# Reshaping a minibinder for a PIN domain nuclease

The target was a PIN domain nuclease from Verrucomicrobiae.

Target sequence: MPFLLDTCAILFIAEGTTELSPETLRQIDAAPPGQVFVSAISLGELACLQDRGRITLTKHWRTWWDELLKFTGWICLPITDQVMAEAYSLPPPIHRDPADLSLIATARLERLTLVTTDRKILDYPHVATIS

Starting minibinder sequence: SVEEIFEKLSEETERLKEESLNDSESSTLIRFEFFNLMQEIEEEIEKADEEDKEKFEELYEKVERYLKEFIERREKEKEEEEEEEQ

Every structure and outcome here came from a computer prediction, with no experimental confirmation.

## The binder's second helix and the approach to target D29

The first trial tested L29->A/F35->Y. Here the replacements sharply lowered predicted binding. Both lay in the binder's second helix, where L29 had rested against target I13 and L25, and F35 against target W64, E67, L68 and F71. The variant could not be placed reliably on the target. Alanine may have left a gap, or tyrosine's hydroxyl may have fitted poorly in a largely oily patch, but the trial could not separate the two. The starting design remained the current lead.

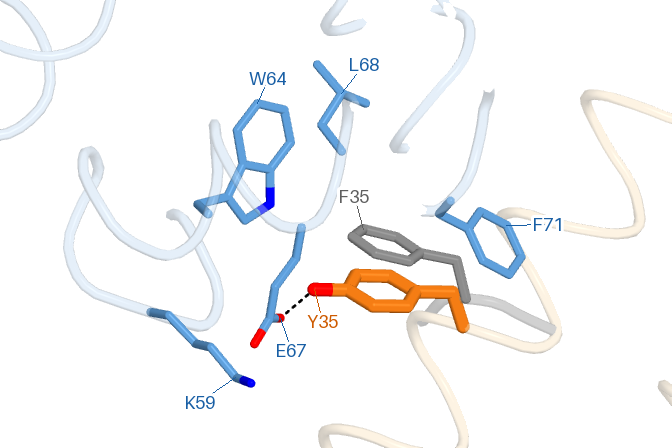
F35->Y near target K59, W64, E67, L68 and F71, with the old side chain in gray, the new one in orange and target residues in blue. Each close-up shows one of several predicted models, with close polar atoms joined by dashes; the text goes by what most predictions agree on, which may be fewer bonds.

The next variant, L29->K/Q39->N, was predicted to bind less strongly than the current lead. The binder's new lysine gave up the contacts with target I13 and L25 and only grazed G16. Farther along the helix, asparagine still touched target T58 but lacked glutamine's hydrogen bonds to T58 and E67, perhaps because it is one carbon shorter. Either loss could have mattered.

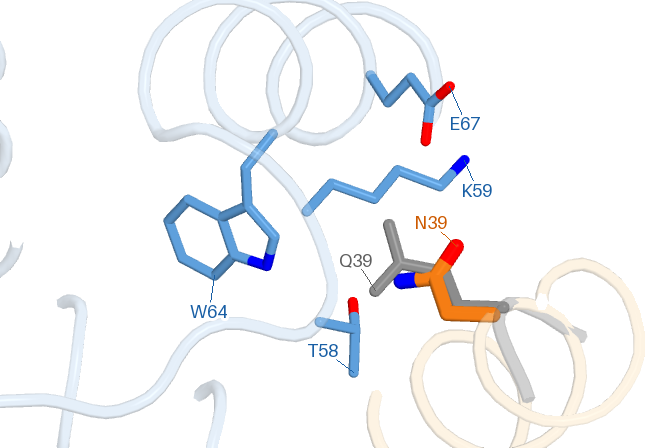
Q39->N beside target T58, K59, W64 and E67.

With S27->G in place, the binder underperformed the current lead in the prediction. Binder S27, at the start of the second helix, had made a backbone hydrogen bond to target D29, which glycine hardly reached. The neighboring binder S26 lost its own bond to that aspartate, and a new salt bridge to it from binder R74 apparently did not compensate. Glycine's flexibility may have loosened this end of the helix.

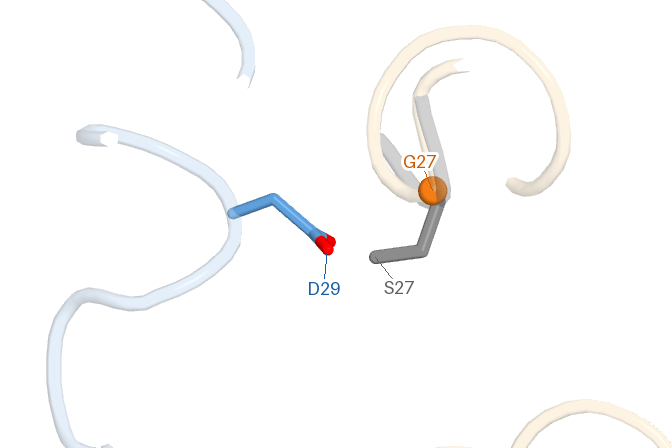
S27->G next to target D29.

## Surface charge across the binder's helices

What L21->K/E33->K/E57->K did, basically, was boost predicted binding, and the variant became the current lead. The positions lay in the binder's first, second and third helices, respectively, and none held a steady contact with the target before or after. Elsewhere, binder R31 gained a hydrogen bond to the backbone of target F71. Making a very acidic binder less negative may have helped, though no single lysine could be credited.

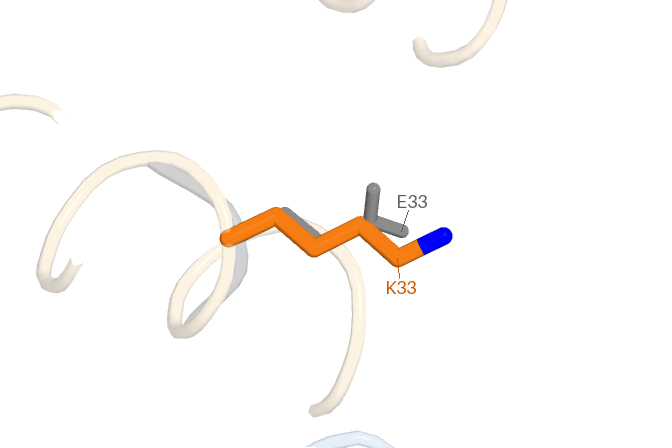
E33->K, with no target residue close enough to be drawn.

## The contact face, from target L25 to F71

Had L29->Y been adopted, the binder would have been expected to bind more weakly than the current lead. Tyrosine lay against G16 in a target loop, leaving the target's I13 and L25, where leucine had sat. A broad ring with a polar tip probably suited those two aliphatic side chains less well than leucine did.

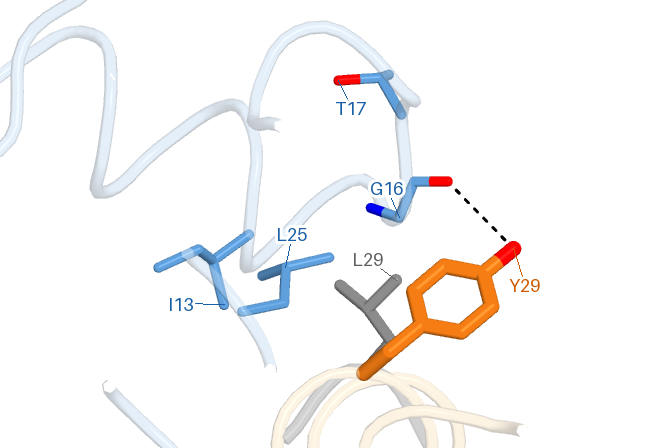
L29->Y among target I13, G16, T17 and L25.

Next came Q39->M. Here the replacement lowered modelled binding. In the current lead, binder Q39 formed hydrogen bonds to target T58, W64 and E67 while leaning on T58 and K59. Methionine kept the packing but had no amide to make those bonds. In this setting, it seemed to surrender polar contacts and gain nothing in return.

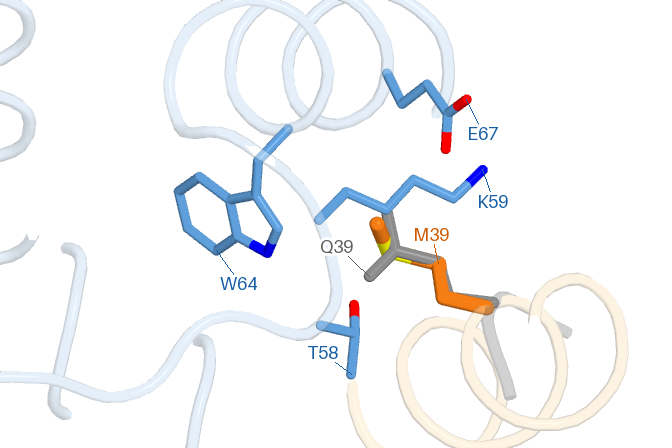
Q39->M beside target T58, K59, W64 and E67.

The F32->Y/F35->M/Q39->M variant was predicted to bind far less strongly. Binder F32 had nestled among target I13, A14, L68, T72 and W74, with binder F35 and Q39 following on successive helical turns. Changing all three left no dependable arrangement of the complex. Methionine at 39 had already been costly alone, and the added hydroxyl at 32 or the missing ring at 35 may have deepened the loss.

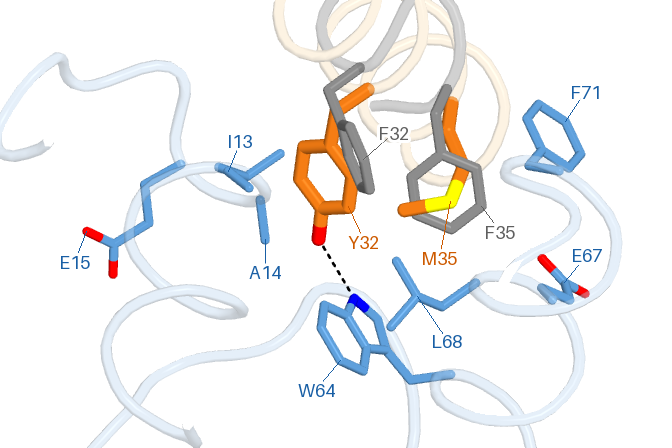
F32->Y/F35->M facing target I13, A14, E15, W64, E67, L68 and F71.

With R31->V/L67->N in place, the binder fell short of the current lead in computed binding. Binder R31 and L67, from the second and third helices, had both pressed against target F71. Asparagine kept that contact, but valine scarcely reached the residue and could not reproduce arginine's hydrogen bond to its backbone. Binder Q39 also lost its bond to target W64. New contacts from binder T28, M38 and K78, to target I13, F71 and D29 respectively, were evidently not enough to compensate.

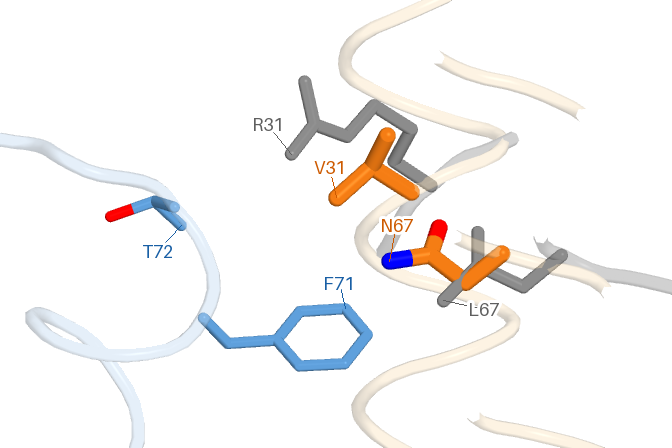
R31->V/L67->N near target F71 and T72.

What L29->E/F35->D did was greatly reduce predicted binding. It put negative charges at two hydrophobic binder positions, one facing target I13 and L25, the other facing the patch around target W64 and F71. No convincing bound structure emerged. Stripping water from a carboxylate is costly, and an aspartate at 35 might also have been repelled by target E67.

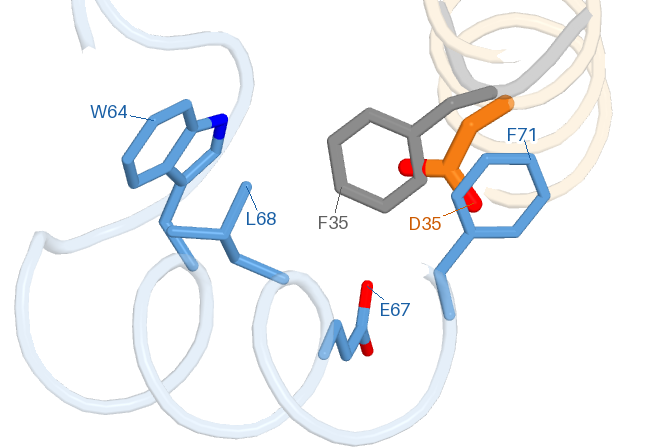
F35->D, with the variant laid onto the earlier design's pose, near target W64, E67, L68 and F71.

Had R31->V gone ahead alone, the current lead would have been by far the better predicted binder. Valine again made only glancing contact with target F71, and binder K78 again bonded to the backbone of target D29. This isolated the cost of replacing arginine, whose long side chain probably supplied useful reach. The loss was larger than when L67->N accompanied it, a difference the contacts did not clearly explain.

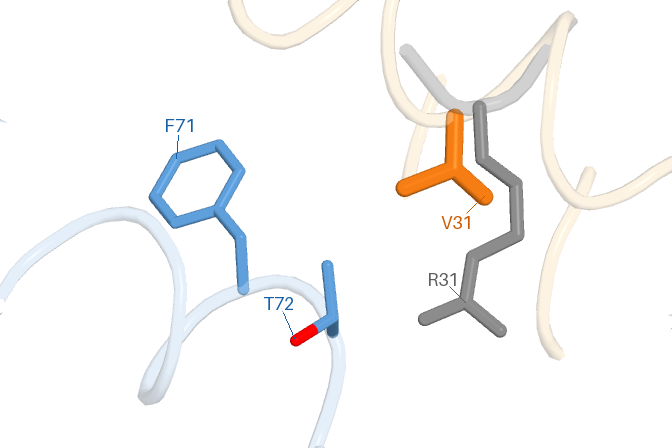
R31->V near target F71 and T72.

## Around target A14, K59 and the aromatic patch

The following trial tested N36->S. Here the replacement raised predicted binding, and serine was carried forward in the current lead. Binder N36, in the middle of the second helix, had made a hydrogen bond to the backbone of target A14, whereas serine only brushed that residue. The contacts did not account for the gain, although a smaller side chain may have been easier to accommodate so near the target's backbone.

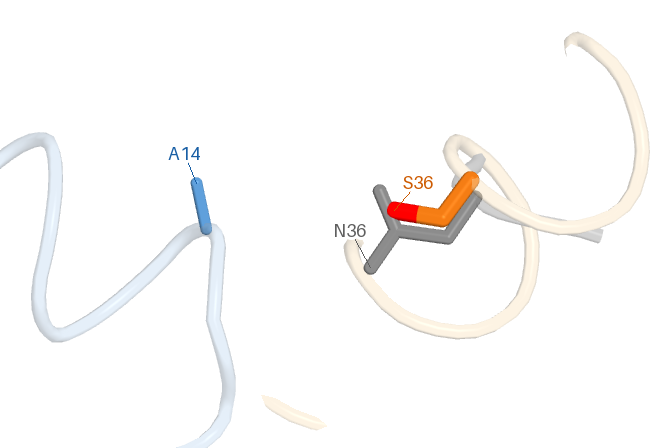
N36->S next to target A14.

The E42->A variant was expected to bind much less strongly than the current lead. Binder E42 had formed a salt bridge with target K59 while lying close to the negatively charged target E67. Alanine removed both the attraction and the possible repulsion, and the binder no longer had a well-defined place on the target. The salt bridge was probably worth more than any relief from the nearby like charge.

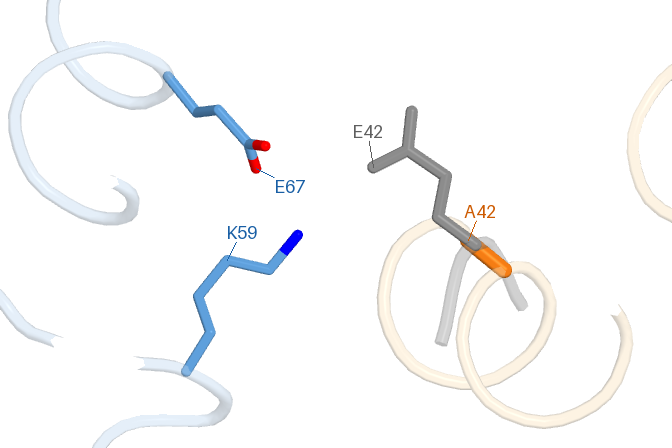
E42->A near target K59 and E67.

With F35->V in place, the binder fell far behind the current lead in the prediction. Phenylalanine had spanned target W64, E67, L68 and F71, and valine gave no trustworthy model of the complex. Because position 35 changed alone this time, the trial suggested that hydrophobic character was not sufficient there. Valine is too short to cover the same surface, and its branching near the backbone is less favorable in a helix.

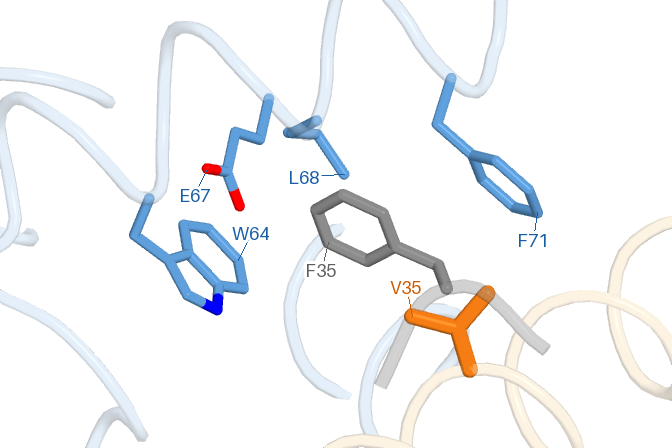
F35->V facing target W64, E67, L68 and F71.

What F32->W did, basically, was cut computed binding steeply. Tryptophan retained most of phenylalanine's neighbors, exchanged target W74 for W64, and added a hydrogen bond to the backbone of target A14. Elsewhere, however, binder S27 lost its bond to target D29, and binder Q39 came away from target K59. The larger ring may have shifted the helix enough to disturb contacts on both sides.

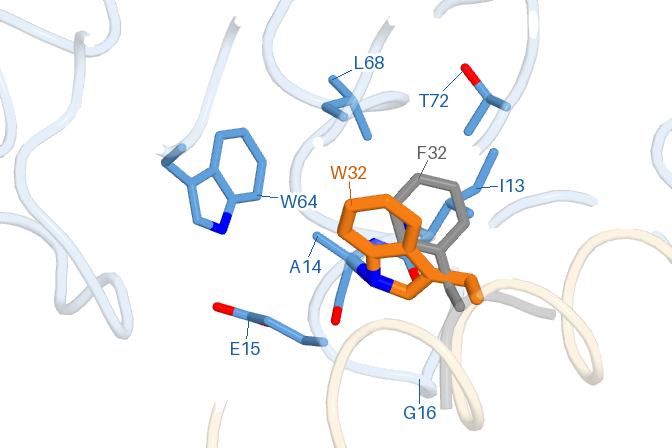
F32->W among target I13, A14, E15, G16, W64, L68 and T72.

Had R31->A/E40->L/E42->R been accepted, predicted binding would have dropped far below that of the current lead. Binder R31 had lain against target F71, binder E40 had just skimmed target T58, and binder E42 had paired with target K59. The variant's position on the target was too uncertain to interpret. Shortening 31 and reversing the charge at 42 were both plausible causes, given the earlier single replacements, while leucine's effect remained unknown.

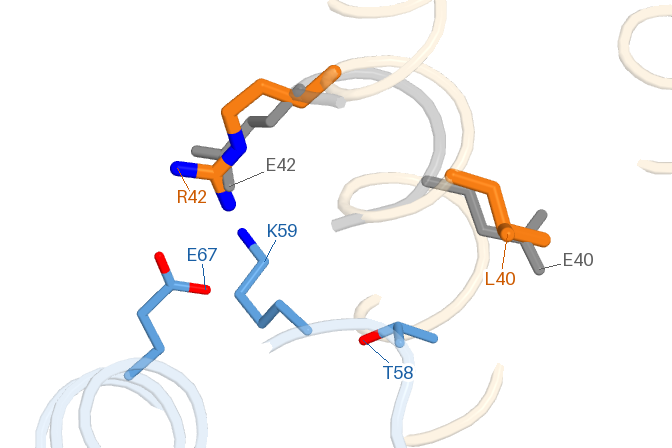
E40->L/E42->R near target T58, K59 and E67.

Then came F32->Q/S36->K. Here the pair lowered predicted binding. Glutamine kept touching target I13 and A14 but lost L68, T72 and W74, while the new lysine formed a salt bridge with target E15. Binder L29 and K33 gained contact with target G16, but binder F35 and Q39 lost interactions with target W64, and binder S27 lost its bond to target D29. The helix seemed to have traded established contacts for less useful ones.

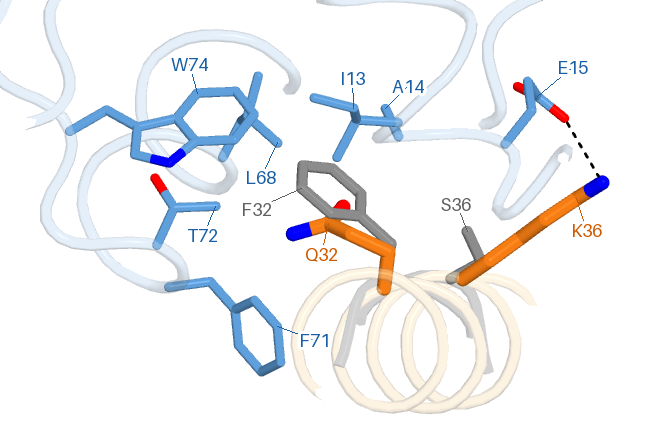
F32->Q/S36->K among target I13, A14, E15, L68, F71, T72 and W74.

The L67->R variant was computed to bind far less strongly. On the binder's third helix, arginine lay against target F71 just as leucine had, so the contacts offered no explanation. One possibility was that a positive charge sat poorly in this hydrophobic spot, particularly with binder R31 approaching the same target residue.

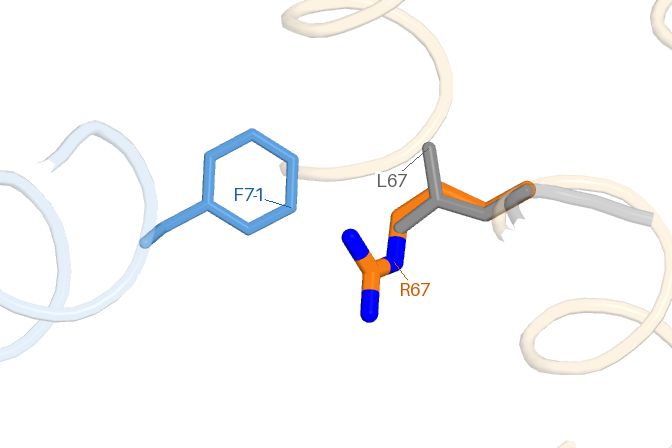
L67->R beside target F71.

## The second helix and the target's loops

With E43->V in place, the binder outperformed the current lead in predicted binding and took over that role. Both glutamate and valine at this second-helix position rested against K59 in a target loop, leaving the gain without an obvious structural cause. The glutamate had shown no salt bridge to that lysine, so valine may simply have been a better partner for the hydrocarbon part of its side chain.

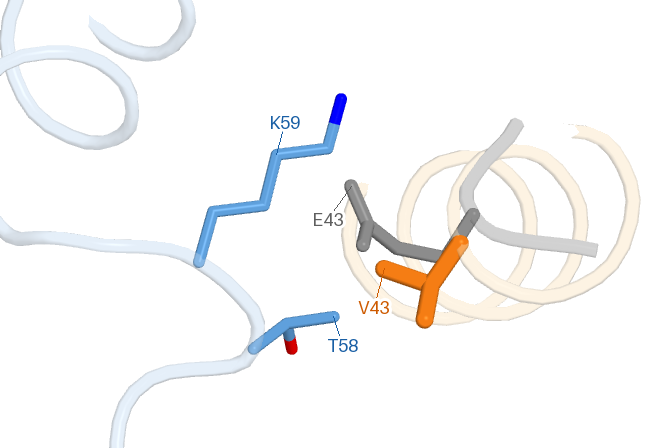
E43->V beside target T58 and K59.

What F32->G/Q39->M did was boost predicted binding, and both replacements were kept. Glycine gave up phenylalanine's extensive packing and only lightly touched target I13, A14 and G16. Methionine lost glutamine's hydrogen bonds to target W64 and E67, but this time packed against both, as well as T58 and K59. Binder K33 gained contact with target G16, while binder F35 reached target A14 and binder S36 bonded to that alanine's backbone. Packing was lost between binder L29 and target I13, and between binder R31 and target F71.

Removing the ring may have let the helix settle differently, giving methionine more surface to cover. Q39->M alone had been unfavorable, but that was before N36->S and E43->V, and F32->G was never tried alone. The gain could therefore be assigned only to the pair in this background.

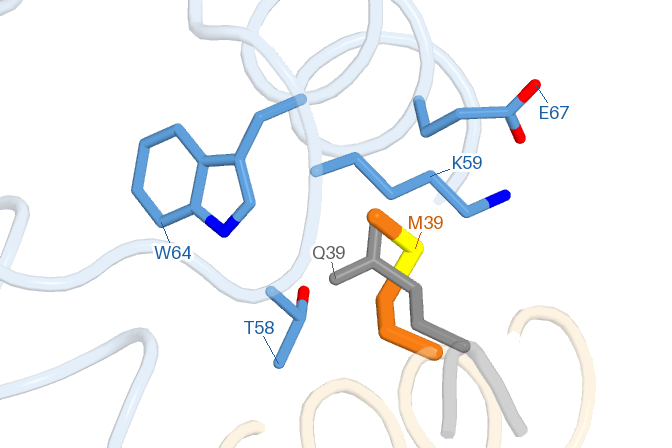
Q39->M among target T58, K59, W64 and E67.

## The interface as a whole

That variant was the best design overall, with a confidently modelled interface and far better predicted binding than the start. It carried L21->K/F32->G/E33->K/N36->S/Q39->M/E43->V/E57->K.

Final minibinder sequence: SVEEIFEKLSEETERLKEESKNDSESSTLIRGKFFSLMMEIEVEIEKADEEDKEKFKELYEKVERYLKEFIERREKEKEEEEEEEQ

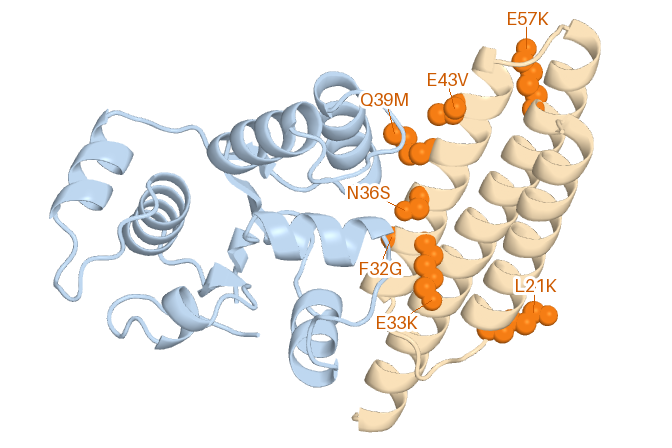
The whole final complex, with the target in pale blue, the binder in pale orange and side chains that differ from the start as orange spheres.

The predictions favored a binder that laid its second helix along the target, with polar contacts at each end and hydrophobic packing between them. At one end, binder S26, S27 and T28 formed hydrogen bonds to target D29. At the other, an acidic binder E42 paired with target K59, alongside a compact, nonpolar V43. Between them, the preferred binder residues were leucine at 29 against target L25 and the nearby loop, and phenylalanine at 35 across target W64, L68 and F71. A long arginine at binder position 31 and leucine at 67 also engaged target F71.

Other preferences depended on context. The predictions favored a small serine at binder position 36, and then glycine at 32 together with methionine at 39, although glutamine had been better at 39 in an earlier lead that retained F32. Lysines at binder positions 21, 33 and 57 were favored as a group. The clearest changes to avoid in the binder were glycine at 27, tyrosine at 29, valine at 31 or 35, tryptophan at 32, arginine at 67 and removal of the negative charge at 42.